# Minibinder variants against an Ectothiorhodospira barstar domain protein

The target is a barstar (barnase inhibitor) domain-containing protein from Ectothiorhodospira.

Target sequence: MLPEAIVEAVLHGTKPIIEAPLEGELEALMETLQARGLRVVRVDRAPVFDKDTLLHALYQSCGLPAWFGFNWDALADTLGDDEIHEAKSVVLVFGHFSLLRQRSPDTCDTFLDILADATDLPHGWVRQALLLN

Starting binder sequence: MSEEKKEKEANKEKLTEEQMIKIMEVLKKIGEVTGDQELLAKAYKIVFDYYGGGPLVEFVELMEEVVEEVKKKHGNAEKQAESLKKALEEIAQ

Here is the predicted structure of the unmutated complex.
């Protein structure tokens, strides 16, 4: 998927979750989105390959509060809490999402279910999730 | 030192993805044995900061502090702490 198609989908599209191969440089894409005024968060700066690495990466990258319990219920609750981030203000980015999907497919499916629910919440702060490779 | 120069120096001492996944697997095991989620979060933050452009020397030093903290607080995890120490020694070579 070309970077300009991803930018168009983020700015004007209705899909909250975009899973695609990136035909370009991830940092350039992120800079372009940031220049448009979006809060862009790279989750998998370190490798994300199971439940623990996923939850800790989200904790660190999204600045989750110190009381975050590192479980699915805690994640679902925090994604809907606009005291953490303004509603619909964050674009989550994975640069190597296939690592999680291949290493931990059940974790990946649970995470996607939680993301889908979170993007439907009126106070949910995830605008889009870009699950790139 | 300029921000650009710091980033160039950090990039010279990059670990492979496989090496870092190995370290993170050992950290996961420490978390499982100890039940100490605060210690695990501290350790993962060190990993995250390294991938944010931190220097390898600082990463190794901070992770060695994690090894000592595990040994001091969690005598039942000494085997896992030694596994982490050995992984760090291989990287430092």
């Amino acid at each position: 998927m070309l970077p300009e198609a991803i930018v168009e989908a983020v700015l004007h599209g209705t899909k909250p979750i975009i899973e695609a191969p990136l035909e370009g440089e991830l940092e350039a894409l992120m800079e372009t989105l940031q220049a448009r005024g979006l809060r862009v968060v790279r989750v998998d700066r370190a490798p994300v390959f199971d439940k623990d690495t996923l939850l800790h990466a989200l904790y660190q990258s999204c600045g989750l509060p110190a009381w975050f319990g590192f479980n699915w219920d805690a994640l679902a609750d925090t994604l809907g809490d606009d005291e953490i981030h303004e509603a619909k203000s964050v674009v989550l980015v994975f640069g190597h999402f296939s690592l999680l999907r291949q290493r931990s497919p059940d974790t990946c499916d649970t995470f996607l279910d939680i993301l889908a629910d979170a993007t439907d919440l009126p106070h949910g702060w995830v605008r889009q999730a870009l699950l790139l490779n | 030192m300029s921000e650009e120069k710091k980033e160039k120096e950090a990039n010279k001492e990059k670990l492979t993805e496989e090496q870092m996944i190995k370290i993170m697997e050992v950290l996961k095991k420490i978390g499982e044995v100890t039940g100490d989620q605060e210690l695990l979060a501290k350790a993962y933050k060190i990993v995250f900061d390294y991938y944010g452009g931190g220097p390898l020397v600082e990463f190794v030093e901070l992770m060695e502090e994690v090894v000592e903290e595990v040994k001091k607080k969690h005598g039942n995890a000494e085997k896992q702490a030694e596994s982490l120490k050995k992984a760090l020694e291989e990287i430092a070579q």

Every structure and binding outcome described here is a computational prediction, not a measurement.

## Trial 1: Tyr44 to Glu

Mutating Tyr44 to Glu, in binder helix 3, gives a large loss of predicted affinity. In the parent (the best design so far), the tyrosine lies against target Thr53 and His56. The variant cannot be placed reliably on the target, which suggests that a short, charged side chain cannot replace the ring's packing.

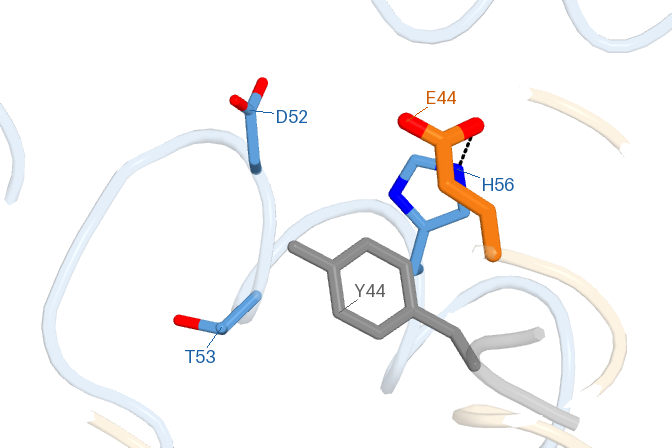
Tyr44 to Glu, with the old side chain gray, the new one orange, and target Asp52, Thr53 and His56 blue. Here and below, any dashes link polar atoms that lie close in one sampled model; some don't hold up in repeat predictions, and the text doesn't count them.

## Trial 2: Met20 to Phe

With Met20 changed to Phe in helix 2, the modelled interface is about as good as the parent's. Methionine only grazes target Pro47, whereas phenylalanine meets target Ala46, Pro47, Phe49 and Thr53. Binder Tyr44 gains a hydrogen bond to target Asp52, but binder Met24, Tyr44 and Lys45 all lose packing, perhaps cancelling the gains. The parent is retained.

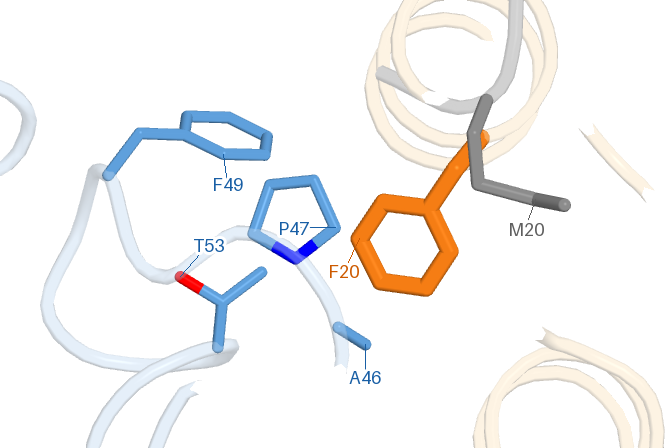
Met20 to Phe, with target Ala46, Pro47, Phe49 and Thr53.

## Trial 3: Ile21 to Arg

Predicted binding after mutation of Ile21 to Arg is much weaker. This helix 2 isoleucine rests on target Pro47 and Phe49, and the variant has no dependable bound arrangement. These nonpolar rings probably offer little compensation for stripping water from a charged group.

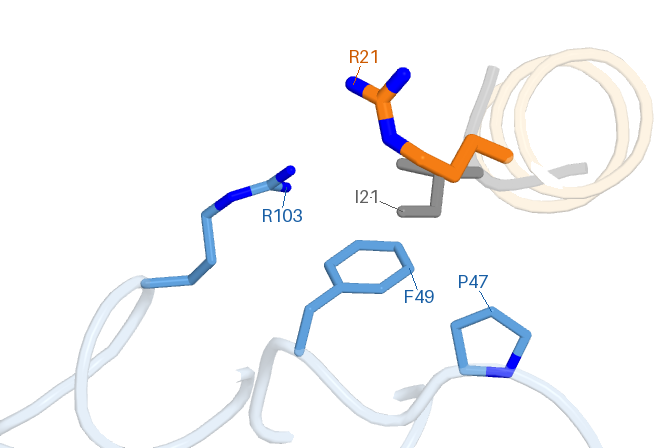
Ile21 to Arg, with target Pro47, Phe49 and Arg103.

## Trial 4: Met24 to Ile and Tyr51 to Trp

The binder carrying Met24 to Ile and Tyr51 to Trp is predicted to underperform the parent. In helix 2, Met24 spans target Pro47, Phe49 and Thr53, while the shorter, branched isoleucine reaches only Phe49. In a binder loop, Trp51 keeps the tyrosine's contacts with target Arg45, Ala46 and Pro47 and adds a hydrogen bond to the Arg45 backbone. Lost methionine packing is a plausible cause, although neither mutation is tested alone.

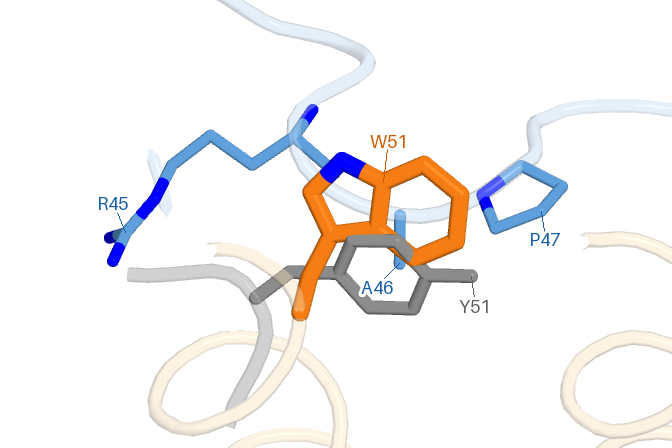
Tyr51 to Trp, with target Arg45, Ala46 and Pro47.

## Trial 5: Tyr44 to Leu

Mutating Tyr44 to Leu lowers predicted affinity. Leucine still touches target His56 but loses Thr53, while binder Lys28 gains packing against target Asp52. The penalty is smaller than with glutamate, so a nonpolar side chain appears to do part of the aromatic ring's job.

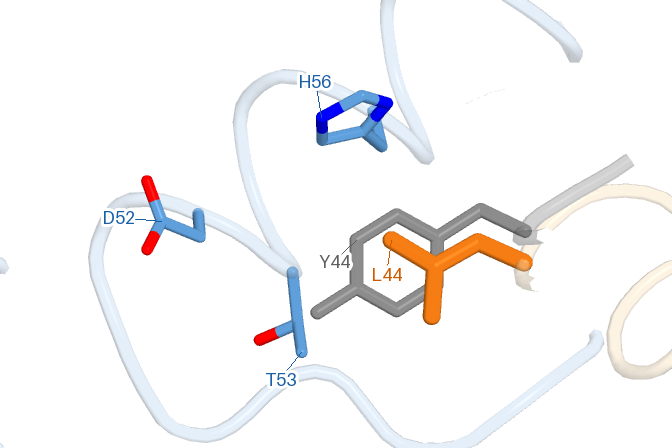
Tyr44 to Leu, with target Asp52, Thr53 and His56.

## Trial 6: Gln37 to Glu and Tyr44 to Asp

With Gln37 to Glu and Tyr44 to Asp, both in helix 3, the computed interface is far worse than the parent's. Gln37 only brushes target His56 and Phe70 in the parent, and the variant's placement is too uncertain to assign contacts. As in trial 1, an acid replaces the ring near target Asp52. That may suffice to explain the loss, though Glu37 could contribute.

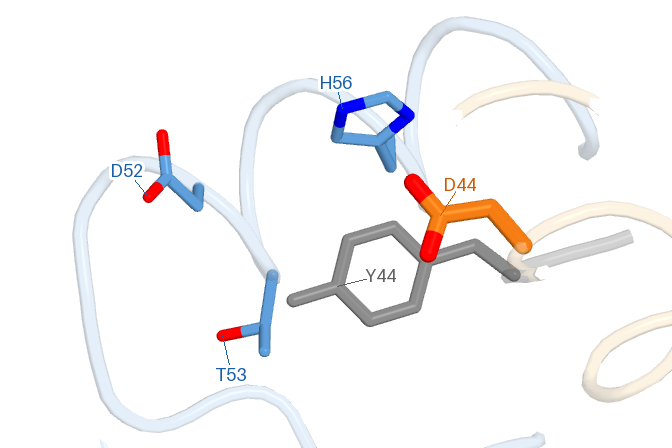
Tyr44 to Asp, with the variant overlaid on the parent's pose beside target Asp52, Thr53 and His56.

## Trial 7: Lys28 to Gly and Leu40 to Met

Binding after Lys28 to Gly and Leu40 to Met is predicted to be much stronger. Both positions nevertheless lose contact. In helix 2, glycine gives up the lysine's salt bridges to target Asp50 and Asp52. In helix 3, methionine only skims target His56, where leucine was packed.

The gains lie elsewhere: binder Gln37 hydrogen-bonds to the backbone of target Gly69 and meets target Phe70, and the backbone of binder Ala41 hydrogen-bonds to target Gln60. The pair may let helix 3 settle more favorably, but neither mutation can be credited alone. This variant becomes the parent.

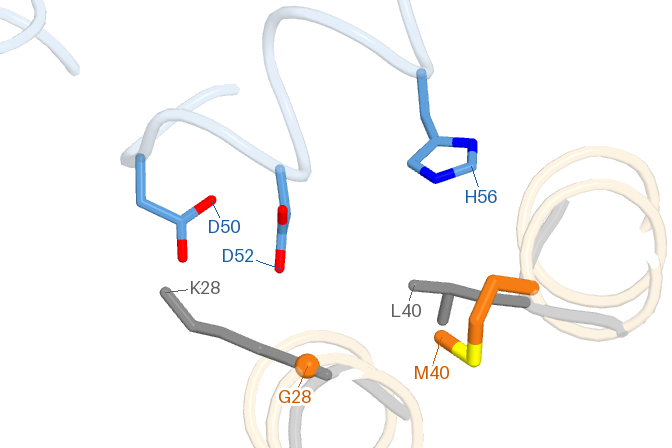
Lys28 to Gly and Leu40 to Met, with target Asp50, Asp52 and His56.

## Trial 8: Ala41 to Leu and Phe48 to Glu

The binder carrying Ala41 to Leu and Phe48 to Glu, both in helix 3, roughly matches the parent in predicted binding. Leu41 trades the backbone hydrogen bond to target Gln60 for packing against target Tyr59 and Phe70. Phe48 covers target Arg45, Ala46, His56, Ala57 and Gln60, of which glutamate retains only Gln60. A gain at one site may offset a loss at the other. Neither mutation is kept.

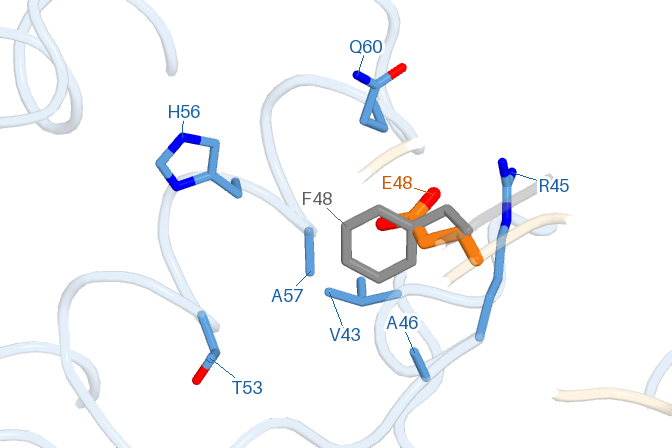
Phe48 to Glu, with target Arg45, Ala46, His56, Ala57 and Gln60 among the residues drawn.

## Trial 9: Glu17 to Tyr and Ile21 to Glu

Combining Glu17 to Tyr and Ile21 to Glu in helix 2 sharply reduces predicted affinity. Tyr17 lies against target Pro47, His96 and Leu99 but loses the hydrogen bond to His96. Glu21 stays on target Pro47 and Phe49, loses Leu99 and forms a salt bridge with target Arg103. Together with trial 3, this suggests that either charge is costly at position 21, although Tyr17 may share responsibility.

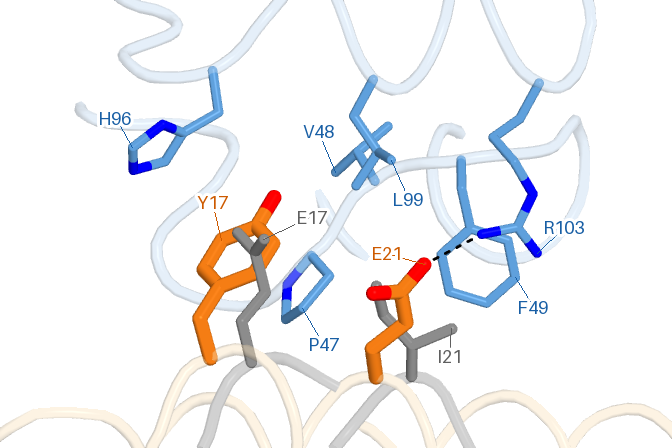
Ile21 to Glu and Glu17 to Tyr, with target Pro47, Val48, Phe49, His96, Leu99 and Arg103.

## Trial 10: Ala41 to Ile

With Ala41 changed to Ile, the modelled interface is better than the parent's. The backbone hydrogen bond to target Gln60 gives way to contact with target Tyr59 and Phe70. Covering these aromatic rings with a larger nonpolar side chain probably outweighs the lost bond. Ile41 is carried forward.

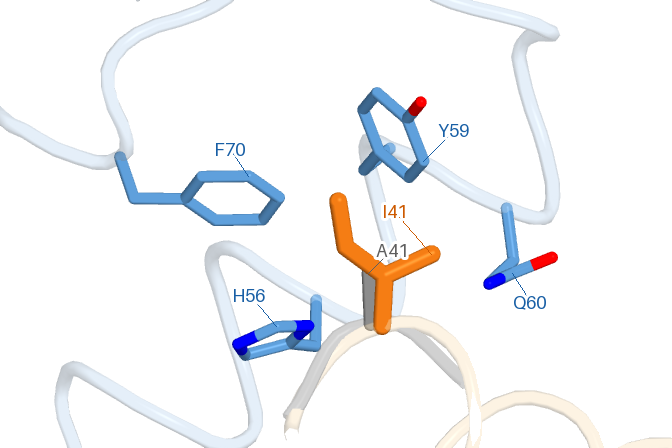
Ala41 to Ile, with target His56, Tyr59, Gln60 and Phe70.

## Trial 11: Gly35 to Lys

Predicted binding after mutation of Gly35 to Lys is about the same. Neither residue makes lasting contact with the target from this binder loop, so the added charge probably faces solvent. The parent is unchanged.

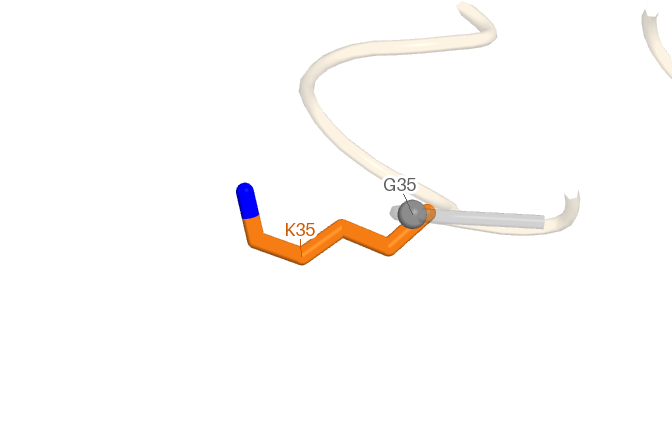
Gly35 to Lys, with no target residue near enough to be drawn.

## Trial 12: Ile23 to Val and Ile41 to Pro

The binder carrying Ile23 to Val and Ile41 to Pro is expected to bind less well than the parent. Position 23, in helix 2, has no consistent target contact with either residue. Pro41 keeps target Tyr59 and Phe70, adding His56 and a backbone hydrogen bond to Gln60. Meanwhile, binder Tyr44 shifts from target Thr53 to Asp52, and binder Ile21 loses target Leu99. Proline lacks the amide hydrogen used in helical bonding and may distort helix 3, but its effect is not isolated.

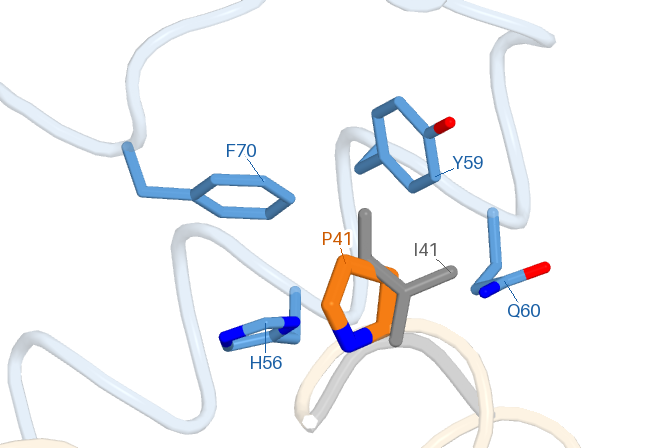
Ile41 to Pro, with target His56, Tyr59, Gln60 and Phe70.

## Trial 13: Lys45 to His and Tyr51 to Phe

Pairing Lys45 to His with Tyr51 to Phe leaves predicted affinity about level. In helix 3, His45 hydrogen-bonds to target Gln60, where lysine simply packed. Phe51 retains contact with target Arg45, Ala46 and Pro47, suggesting that the ring matters more than its hydroxyl. The pair is not adopted.

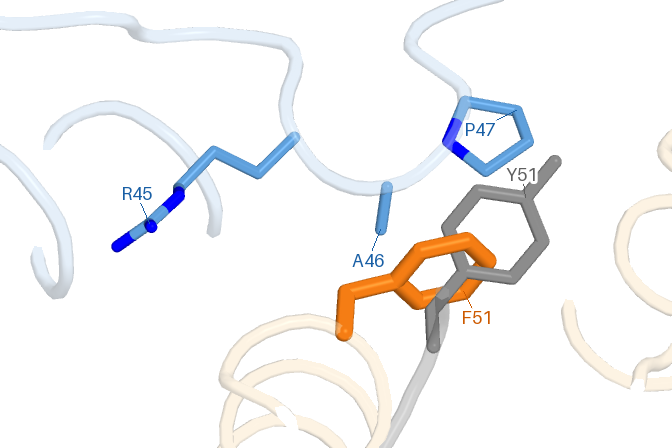
Tyr51 to Phe, with target Arg45, Ala46 and Pro47.

## Trial 14: Glu25 to Trp

With Glu25 changed to Trp in helix 2, the computed interface is worse than the parent's. Both side chains touch target Phe49, but tryptophan cannot form the salt bridge to target Arg103. Binder Tyr44 also loses target Thr53. Charge pairing appears more useful here than added aromatic surface.

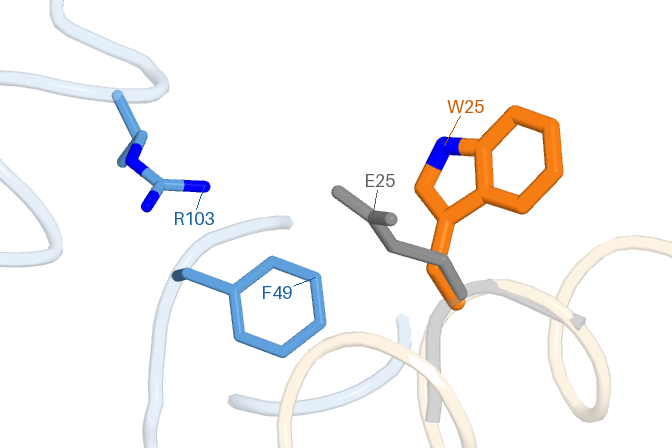
Glu25 to Trp, with target Phe49 and Arg103.

## Trial 15: Met20 to Ala and Ile41 to Ala

Binding after Met20 to Ala and Ile41 to Ala is predicted to be stronger. Ala20 maintains contact with target Pro47. Ala41 keeps target Tyr59, loses Phe70 and recovers the backbone hydrogen bond to Gln60. Binder Asp49 gains a salt bridge to target Arg45, while binder Ile21 and Tyr44 lose some packing.

Because isoleucine outranks alanine at position 41 in trial 10, the benefit plausibly comes from Ala20 or from the two small residues acting together. This variant becomes the parent.

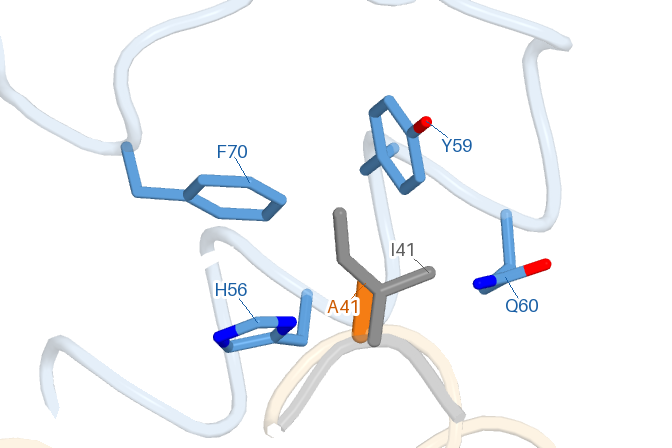
Ile41 to Ala, with target His56, Tyr59, Gln60 and Phe70.

## Trial 16: Tyr44 to Lys and Lys45 to Thr

The binder carrying Tyr44 to Lys and Lys45 to Thr falls far below the parent in predicted binding. Lys44 keeps target His56 and adds a salt bridge to Asp52, while Thr45 keeps target Gln60 and hydrogen-bonds to it and His56. However, binder Met24 loses target Pro47, and binder Gln37 loses its contacts with the target's Gly69 backbone and Phe70. The new polar bonds apparently cannot make up for these losses and the missing ring.

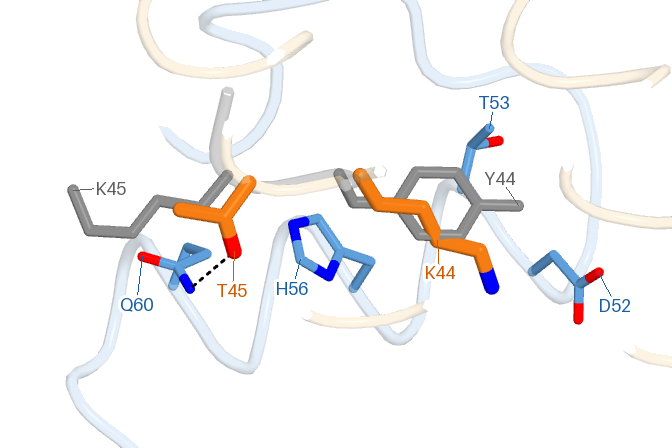
Tyr44 to Lys and Lys45 to Thr, with target Asp52, Thr53, His56 and Gln60.

## Trial 17: Ala20 to Leu and Ala41 to Thr

Combining Ala20 to Leu and Ala41 to Thr causes a large drop in predicted affinity. The new residues still touch target Pro47 and Tyr59, respectively. Despite some added contacts elsewhere, the hydrogen bonds to target Gln60 and Gly69 disappear, as does the salt bridge to target Arg45. Bulk alone is an unlikely explanation, since both positions tolerate larger residues in earlier parents, and the responsible mutation is unclear.

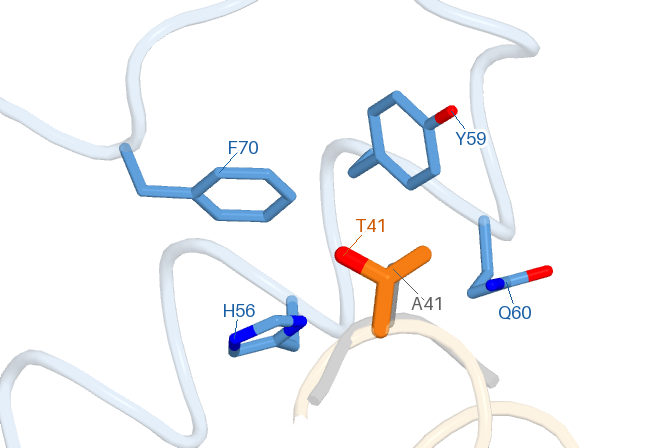
Ala41 to Thr, with target His56, Tyr59, Gln60 and Phe70.

## Trial 18: Tyr51 to Glu

With Tyr51 changed to Glu, the modelled interface is far worse than the parent's. Tyrosine covers target Ala46 and Pro47, whereas glutamate touches target Arg45 and Ala46 without forming a salt bridge. Binder Asp49 loses its own bridge to that arginine, and binder Phe48 loses target His56. Despite the nearby positive charge, this site seems to prefer a ring.

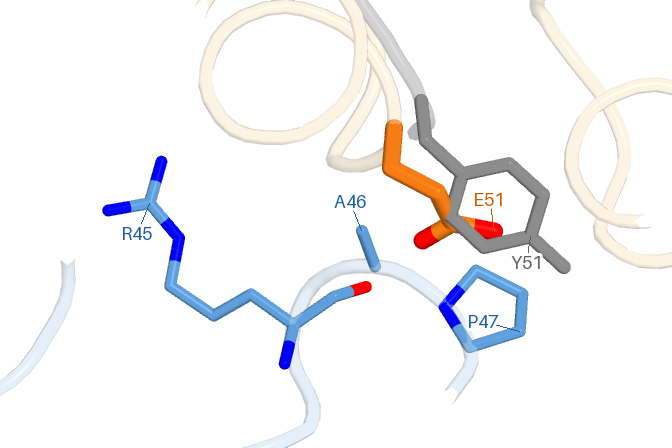
Tyr51 to Glu, with target Arg45, Ala46 and Pro47.

## Final design: Met20 to Ala, Lys28 to Gly and Leu40 to Met

The trial 15 variant is the best overall. Its interface is modelled with confidence, and it is predicted to bind far better than the starting design.

Final binder sequence: MSEEKKEKEANKEKLTEEQAIKIMEVLGKIGEVTGDQELMAKAYKIVFDYYGGGPLVEFVELMEEVVEEVKKKHGNAEKQAESLKKALEEIAQ

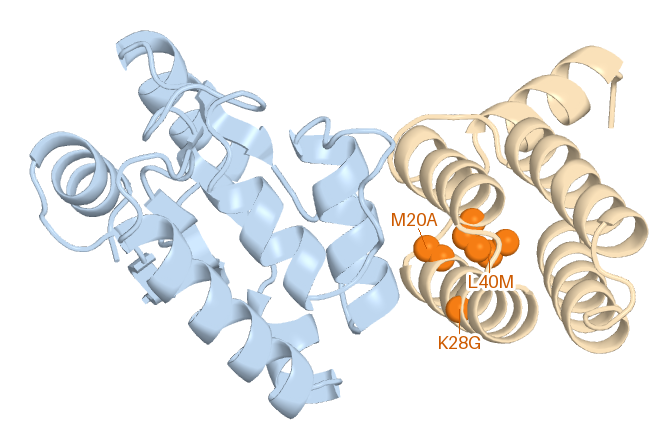
The final complex, with the target pale blue, the binder pale orange and side chains that differ from the start as orange spheres.

## What the predictions favor against this target

On binder helix 2, the predictions favor nonpolar Ile21 and Met24 over target Pro47 and Phe49, with acidic Glu25 paired to target Arg103. Small Ala20 suits the final design, and Gly28 and helix 3 Met40 are supported only as a pair.

Further along the binder, they favor aromatic rings at position 44, against target His56, and position 51, against target Ala46 and Pro47. Binder Phe48 packs broadly, though it is replaceable when Leu41 accompanies the change. Position 41 accepts alanine or isoleucine beside target Tyr59. Binder Gln37 and Asp49 add polar links to target Gly69 and Arg45.

The predictions disfavor charged residues at binder positions 21, 44 and 51, even where a new salt bridge forms, and the exchange of Glu25 for tryptophan. On weaker evidence from paired mutations, they also disfavor isoleucine at 24, proline at 41, and Leu20 combined with Thr41.